Side-chain swaps in a nanobody directed at a bacterial thioredoxin

The nanobody covered a patch of thioredoxin, a small redox protein from a Bacteroidota bacterium, where strands and loops lie alongside two helical segments. Every structure and binding outcome described here was computed, and none came from experiment.

Target sequence: MTKNMEMEKELLATVNDYQDLIEKEDAVLIYFYNDNCAPCLSLRPKVIDLIDGQFPKIKMVLSDSLAQPEVTAHFGAFSNPTLILFFGGREYRRESKYISIPQLAQTIERPYTMLFSN

Starting nanobody: QVQLQESGGGLVQPGGSLRLSCAASGTTGKLLYMGWYRQAPGKERELVASITVGGGTEYAESVEGRFTISRDNVKNTLYLQMNSLKPEDTAMYYCRDILFDSWGQGTQVTVSS

Predicted structure:
């Protein structure tokens, strides 16, 4: 069975893997979830659709907050869901728990436009 | 945690030139969107010029054609070449990491007639 690559985001292994990605890419979003968090699972496809549809230059990756406790602790992502947006290797914004897709889009739009349009 | 340090200010006669530099230090990533601002005595701080990592630039009308912003992405250093200086350019000049709202301490430019 071939998974739809547009609907699946990479889950990295170690803190260093996430840090290397953040340092290499101009824009990264890490989405922290776990399978016991129904809001996380409901929100995840909406965030994926937003990023892939409107902000495709952002590299989105996942972290399972229960399976990867050292990553969770490193980023301080103790609420679920949490997403963290990085530009230029630096944390720009984080949102937790009550994440609005329209508000997230508004938060991303200005820095994204400034960095990726001429 | 990024620290921005300006240099290159000083006293210059009208019509003269100066080149300002802004060096970034500390635990940093890339400087994606940078600018020069200035504040004259009794006035509010104003944008002079800005530049993206891709090279797109913006200038205040009062300096367009006389000032040139540039950057060295390898050194993470921002520059402002100021030509044809006028007394009204007298101000404290600040480097800013615009995306993260980080400021340098400033460098004084004084253009005396």
């Amino acid at each position: 069975m071939t998974k739809n690559m547009e609907m699946e985001k990479e889950l990295l292994a170690t803190v260093n893997d996430y840090q290397d990605l953040i340092e290499k890419e101009d824009a990264v979003l890490i989405y922290f979830y776990n399978d016991n968090c129904a809001p996380c699972l409901s929100l995840r496809p909406k965030v994926i659709d937003l990023i892939d549809g409107q902000f495709p230059k952002i590299k989105m990756v996942l972290s399972d907050s229960l399976a990867q406790p050292e990553v969770t602790a490193h980023f301080g992502a103790f609420s679920n869901p949490t997403l963290i947006l990085f530009f230029g290797g630096r944390e720009y914004r984080r949102e937790s728990k009550y994440i609005s897709i329209p508000q997230l889009a508004q938060t991303i739009e200005r820095p994204y436009t400034m960095l990726f349009s001429n | 945690q990024v620290q921005l340090q300006e240099s290159g200010g000083g006293l210059v006669q009208p019509g003269g030139s100066l080149r300002l530099s802004c060096a970034a230090s500390g635990t940093t990533g890339k400087l994606l969107y940078m600018g020069w601002y200035r504040q004259a005595p009794g006035k509010e701080r104003e944008l002079v010029a800005s530049i993206t990592v891709g090279g797109g630039t913006e200038y205040a009308e009062s300096v367009e054609g006389r000032f040139t912003i540039s950057r060295d992405n390898v050194k993470n250093t921002l520059y402002l070449q100021m030509n044809s200086l006028k007394p009204e350019d007298t101000a404290m000049y600040y480097c800013r990491d615009i995306l993260f709202d980080s400021w340098g301490q400033g460098t004084q430019v004084t253009v005396s007639s």

Residues are numbered sequentially along each chain, without an antibody numbering scheme. In the starting model, binder K30 in CDR1 formed a salt bridge with target D26 and a backbone hydrogen bond with target G88. Also in CDR1, L32 lay against target F87, G88 and L115, and Y33 against target M114. In CDR3, D97 paired with target R90, L99 contacted target F87, Y92, P111 and L115, and F100 rested on target R90 and Y92. Framework residue V2 also touched target R90. Each design was made by swapping binder residues in the best design so far, and was compared with it.

Design 1. With L99R and F100H in place, predicted binding was far weaker than for the starting nanobody. The two CDR3 residues had covered a largely nonpolar area including target F87, Y92, P111 and L115, and the variant could not be placed reliably. Burying a charge at 99 was a plausible cost, as was the smaller, more polar ring at 100, but the swaps were not separated.

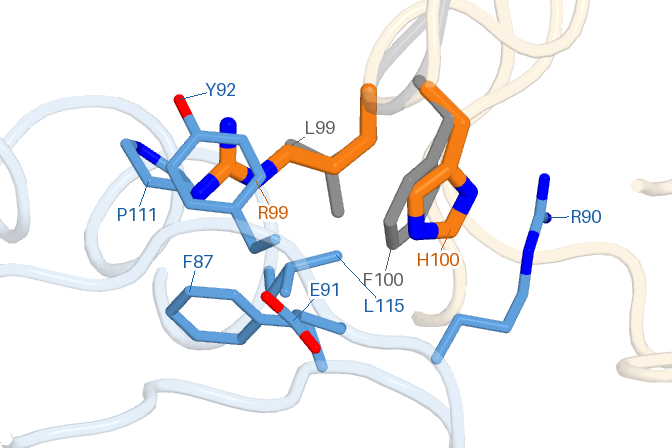
L99R and F100H laid onto the earlier pose near target F87, R90, Y92, P111 and L115, with old side chains gray, new ones orange and target residues blue. In every panel, a dashed line is a polar contact in that particular model; the text follows the consensus of the predictions, so the two can differ.

Design 2. G29R and L99F together were expected to lower affinity. G29 in CDR1 had only grazed target G88 and R90, whereas L99 had sat among several nonpolar target side chains. No dependable complex emerged. Phenylalanine preserved the nonpolar character but may have been too bulky, and the new arginine may have been repelled by target R90.

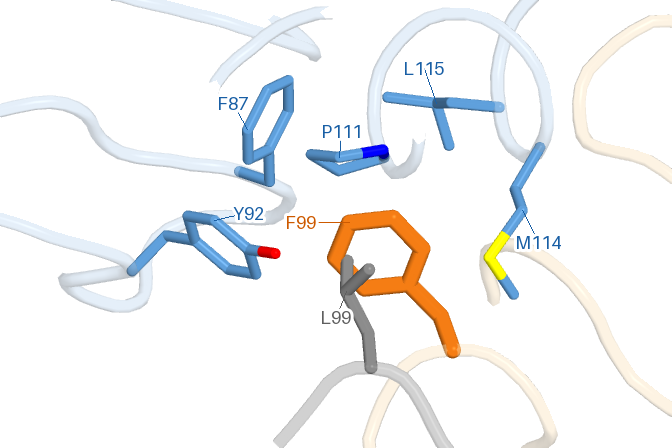
L99F with target F87, Y92, P111, M114 and L115.

Design 3. For predicted binding, the pair L32W and F100Y was highly detrimental. Binder L32 had fitted against target F87, G88 and L115, and F100 against target R90 and Y92. Both replacements were larger, and the position of the nanobody became uncertain, which suggested crowding at one or both sites.

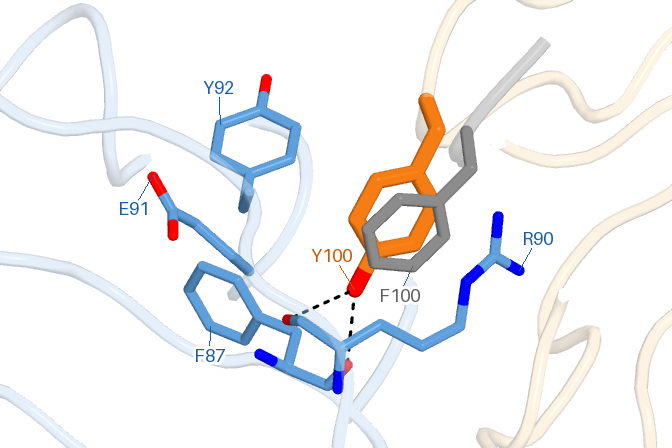
F100Y with target F87, R90, E91 and Y92.

Design 4. For the variant carrying Y33F and F100S, predicted affinity fell sharply. The first swap removed only a hydroxyl from the ring beside target M114, while the second removed the whole ring that had met target R90 and Y92. The latter seemed the likelier cause, although the model was too uncertain to show new contacts.

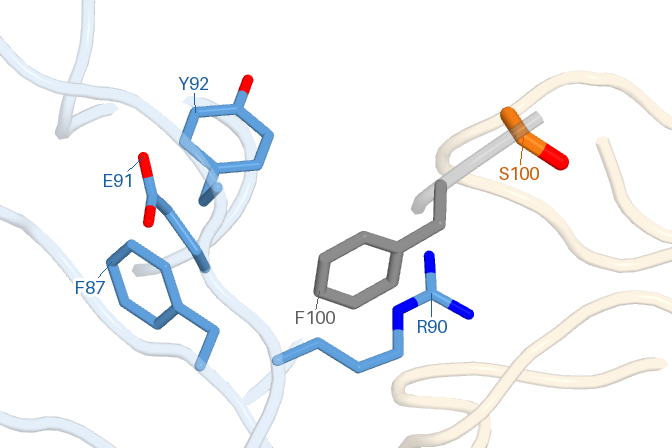
F100S with target F87, R90, E91 and Y92.

Design 5. With K30E and F100S in place, modelled binding was much weaker. Glutamate put a negative charge where binder K30 had paired with target D26, and serine again removed the CDR3 ring. Either could have accounted for the lack of a credible binding mode. The starting nanobody remained the best design so far.

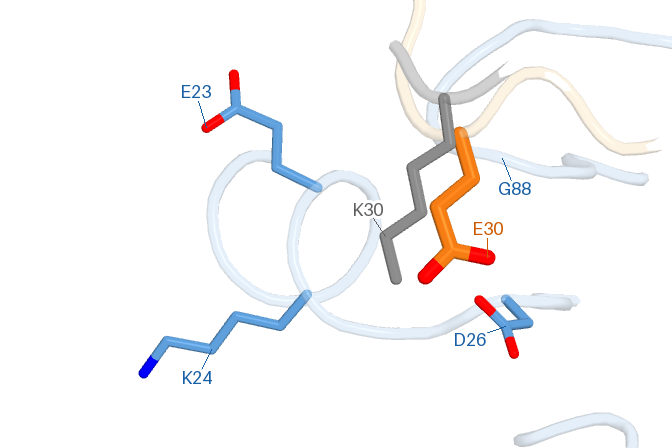
K30E laid onto the earlier pose near target E23, K24, D26 and G88.

Design 6. T27L and Y33F in CDR1 were expected to raise affinity. T27 had made no stable contact, but L27 lay against target R90, whose long side chain offers a nonpolar stem. F33 kept the contact with target M114, so the tyrosine hydroxyl appeared dispensable, and the backbone of binder K30 gained a hydrogen bond to target R90. The benefit could not be divided between the swaps, and both were carried forward.

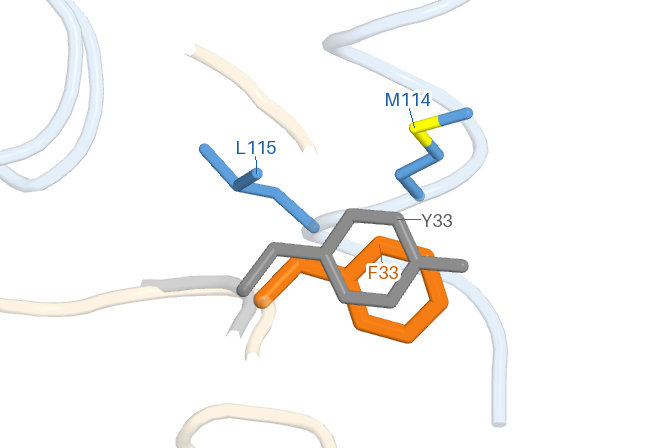
Y33F with target M114 and L115.

Design 7. As far as predicted binding went, combining F33M with F100R was very damaging. The two rings had contacted target M114 and target R90 and Y92, respectively, and no trustworthy arrangement was found without them. An arginine at 100 would have brought like charge close to target R90, a possible source of the loss.

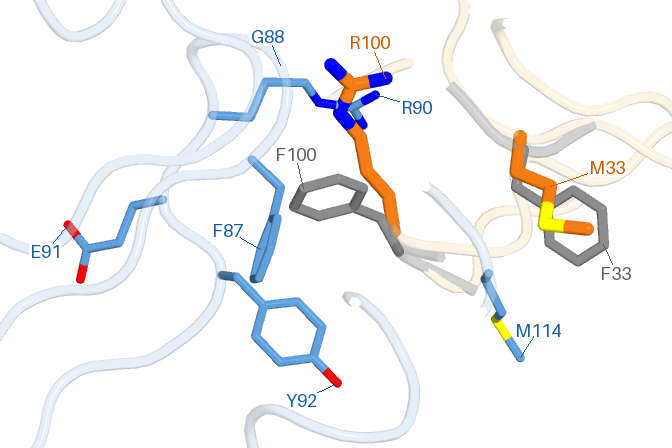
F33M and F100R laid onto the earlier pose near target F87, R90, Y92 and M114.

Design 8. For the L27Q and F33M variant, computed affinity fell relative to design 6. M33 still met target M114, but the polar Q27 only brushed target R90. The backbone hydrogen bond to target R90 shifted from binder K30 to T28. Looser contact at 27 may have mattered, though the methionine could also have contributed.

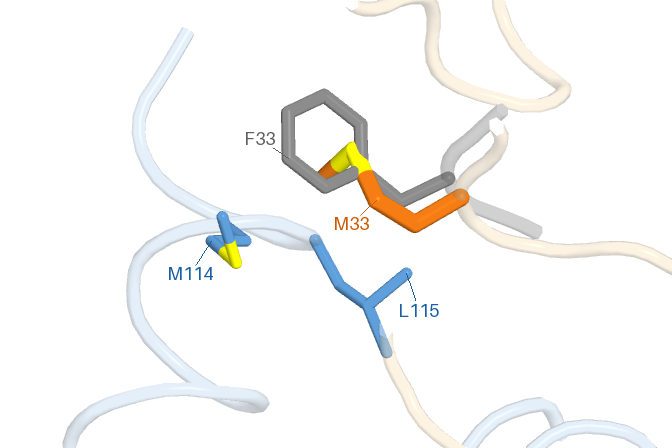
F33M with target M114 and L115.

Design 9. With F33T and F100L in place, predicted binding was far weaker than for the best design so far, and the complex was poorly defined. Threonine offered less nonpolar surface to target M114. Leucine was nonpolar but lacked the flat face that phenylalanine had presented to target R90 and Y92, so shape may have mattered as well as hydrophobicity.

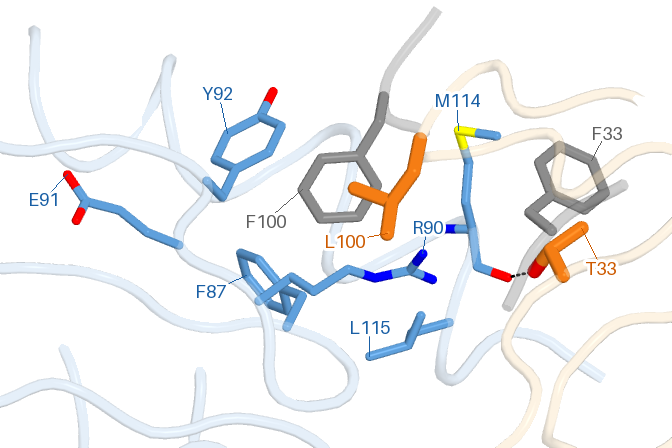
F100L and F33T with target F87, R90, Y92, M114 and L115.

Design 10. L27M and L32P were expected to reduce affinity greatly. The leucines had contacted target R90 and target F87, G88 and L115, respectively, and the new contacts could not be established. Methionine was a conservative replacement, whereas proline shortens the side chain and constrains the backbone, making distortion of CDR1 the more plausible explanation.

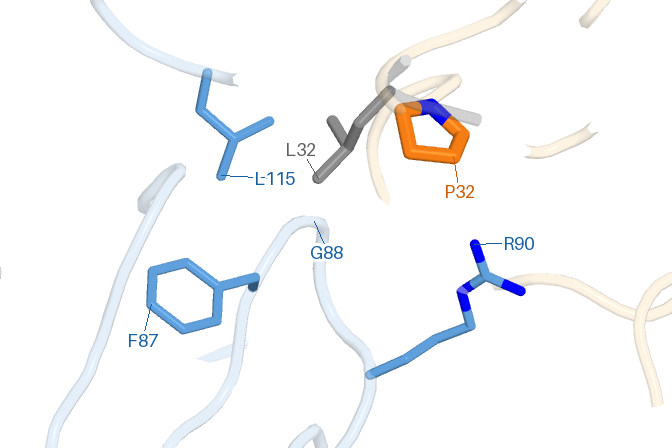
L32P with target F87, G88, R90 and L115.

Design 11. In terms of predicted binding, F100Y alone was detrimental. The tyrosine lay against target R90 and Y92 just as phenylalanine had, so the contacts did not explain the decline. The added hydroxyl may have been awkward to accommodate. The larger loss in design 3 now suggested that L32W had carried a cost of its own, although the backgrounds differed.

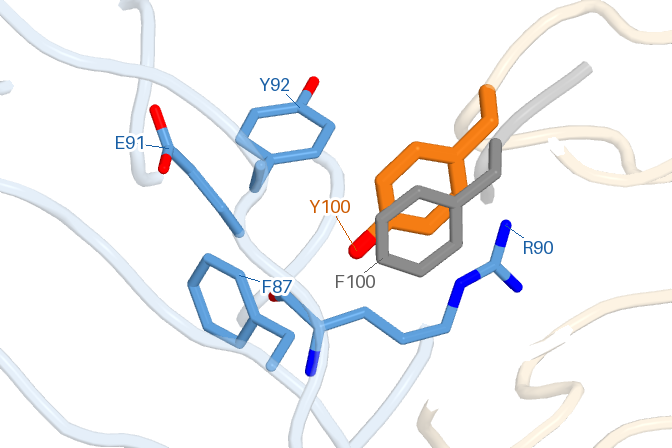
F100Y with target F87, R90, E91 and Y92.

Design 12. For the G29A variant, predicted affinity dropped. The faint contact of glycine with target G88 and R90 disappeared, and the effects spread along CDR1. Binder L27 left target R90, and K30 lost its backbone hydrogen bonds to target G88 and R90, while framework V2 regained contact with target R90. Such changes from one methyl group suggested that the loop needed the flexibility or small size of glycine.

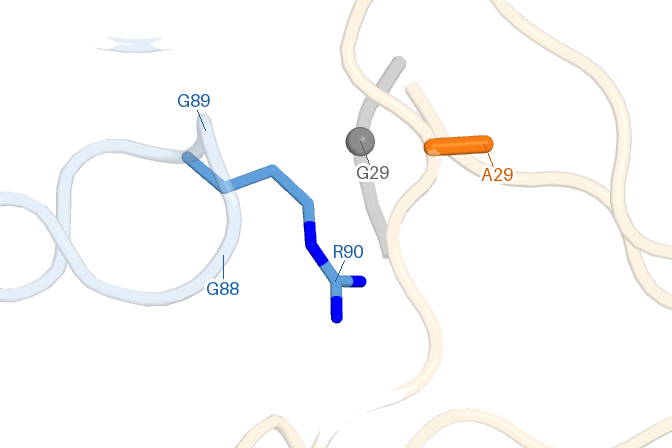
G29A with target G88, G89 and R90.

Design 13. With D97W in place, computed binding was much weaker. The swap replaced the CDR3 carboxylate that had formed a salt bridge with target R90 by a large, neutral ring, and the nanobody could no longer be positioned with confidence. Lost charge pairing, added bulk or both could have been responsible. Design 6 remained the best design so far.

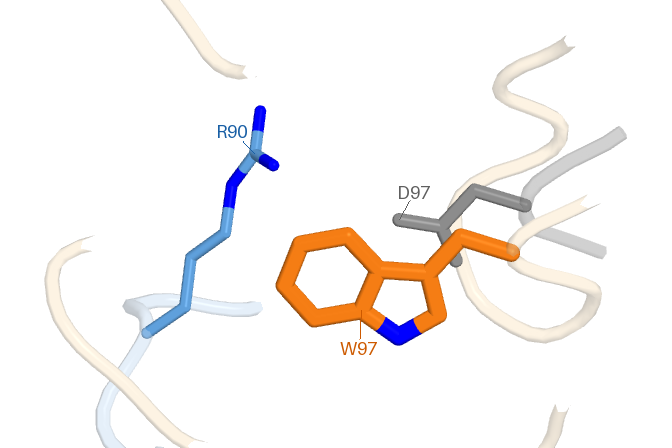
D97W with target R90.

Design 14. F33V and E58N were expected to raise affinity substantially. V33 contacted target L115 as well as M114, and further contacts appeared between binder L32 and target D26, binder L99 and target M114, and binder F100 and target F87. The compact valine may have let both loops settle closer. Position 58 in CDR2 made no lasting contact before or after, but an indirect effect of removing its charge could not be excluded. Both swaps were carried forward.

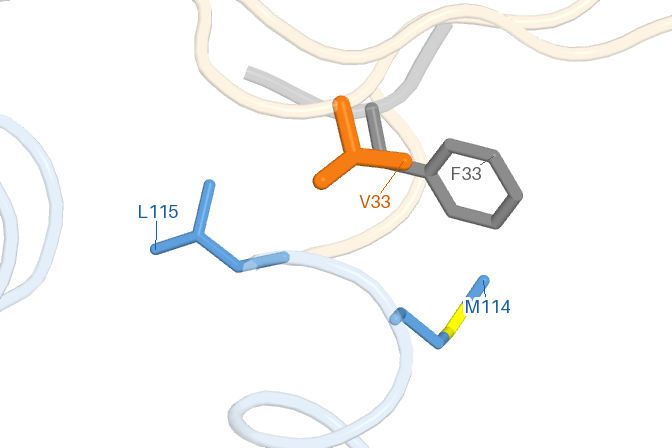
F33V with target M114 and L115.

Design 15. For modelled binding, T28Q together with K30Y was unfavorable. Position 28 stayed at the fringe of the interface, near target R90. Y30 retained the backbone hydrogen bonds to target G88 and R90, and it hydrogen bonded to target D26 and to the backbone of target E25 and D26. The salt bridge was gone, however, and neutral bonds may not have made up for it on this acidic stretch. An effect of Q28 was not ruled out.

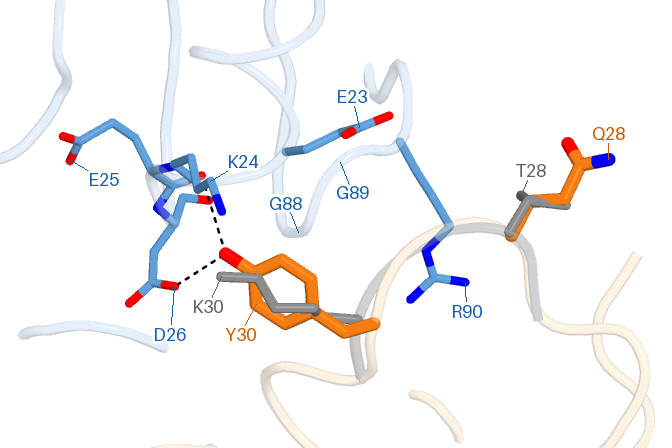
K30Y and T28Q with target E25, D26, G88, G89 and R90.

Design 16. For the G29S variant, predicted affinity fell steeply relative to design 14. Glycine had lightly touched target G88 and R90, and serine skimmed only G88, a change too small to explain the result. Taken with G29A and the design containing G29R, it suggested that this point in CDR1 tolerated side chains poorly.

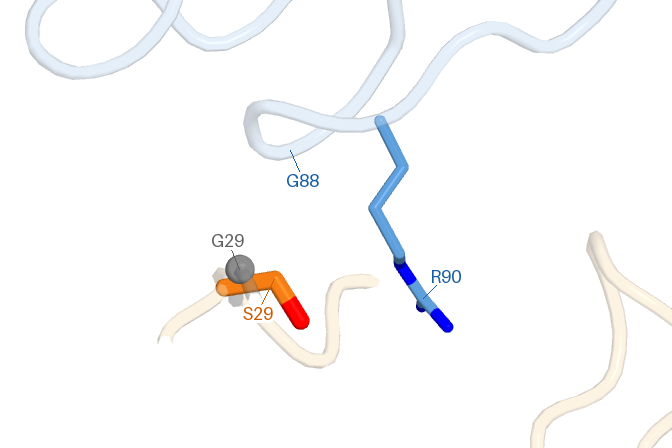
G29S with target G88 and R90.

Design 17. With L31E in place, predicted binding was far weaker than for the best design so far. Both leucine and glutamate made only marginal contact with target R90, and no salt bridge formed despite the opposite charges. The contacts gave no explanation, though the leucine may have supported the shape of CDR1.

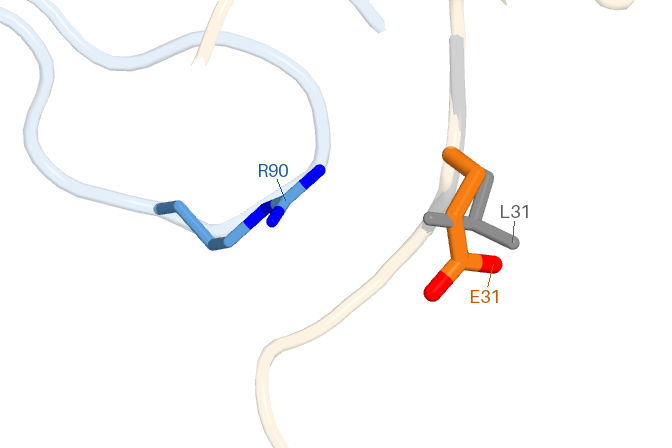
L31E with target R90.

Design 18. V33M was expected to lower affinity. Methionine kept the contact with target M114 but lost L115. In addition, binder L32 parted from target D26, and binder L99 and F100 both parted from target F87. Because N58 was retained, this design showed that the side chain at 33 mattered in itself, and it supported the inference that a short, branched residue allowed a closer fit.

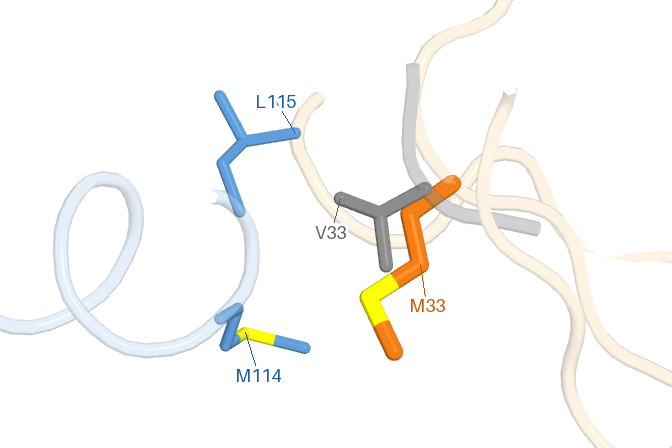
V33M with target M114 and L115.

Design 19. As far as predicted binding went, K30R was beneficial. Arginine kept the salt bridge with target D26 and the contact and backbone hydrogen bond with target G88. It added hydrogen bonds to the backbone of target E23 and E25, although the backbone bond to target R90 was no longer seen. The guanidinium group, with several hydrogen-bond donors, apparently served both the charge and the backbone oxygens at this helix end. The swap was kept.

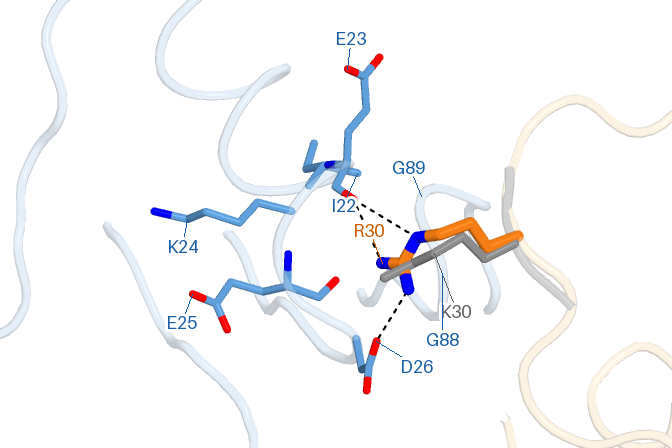
K30R with target E23, K24, E25, D26 and G88.

Design 19 was the best overall. It differed from the start by T27L, K30R, Y33V and E58N, had a confidently modelled interface and was predicted to bind far more strongly.

Final nanobody: QVQLQESGGGLVQPGGSLRLSCAASGLTGRLLVMGWYRQAPGKERELVASITVGGGTNYAESVEGRFTISRDNVKNTLYLQMNSLKPEDTAMYYCRDILFDSWGQGTQVTVSS

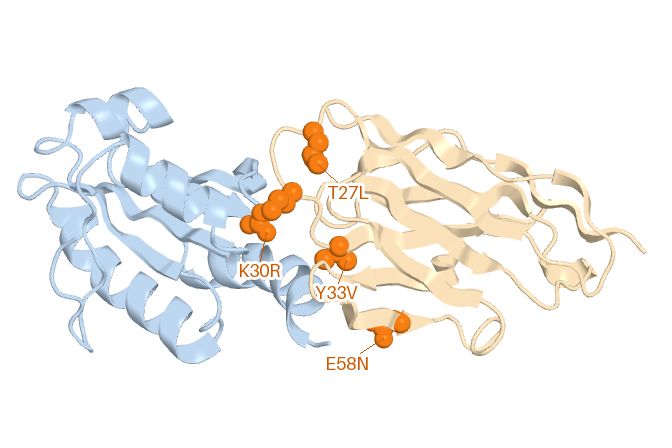
The whole final complex, with the target pale blue, the binder pale orange and the side chains that differ from the start as orange spheres.

The predictions favored a binder that covered the nonpolar patch of target F87, P111, M114 and L115 with aliphatic side chains of modest size. In the final model these were L32, V33, I98 and L99, with valine preferred to methionine at 33. Target R90 was met by a carboxylate from binder D97, by leucine at 27 and by phenylalanine at 100, which also reached target F87, E91 and Y92. At the acidic edge around target E23, E25 and D26, the predictions favored a positive residue at binder position 30, arginine above lysine, with its backbone bonded to target G88.

The predictions also favored keeping G29 and L31, although both made little direct contact, and left the separate value of N58 unresolved. They argued against any tested replacement of F100, even tyrosine, against a side chain at 29, an acid at 31 and tryptophan at 97. On the weaker evidence of paired swaps, they also argued against removing the positive charge at 30, placing proline or tryptophan at 32, and adding charge or bulk at 99.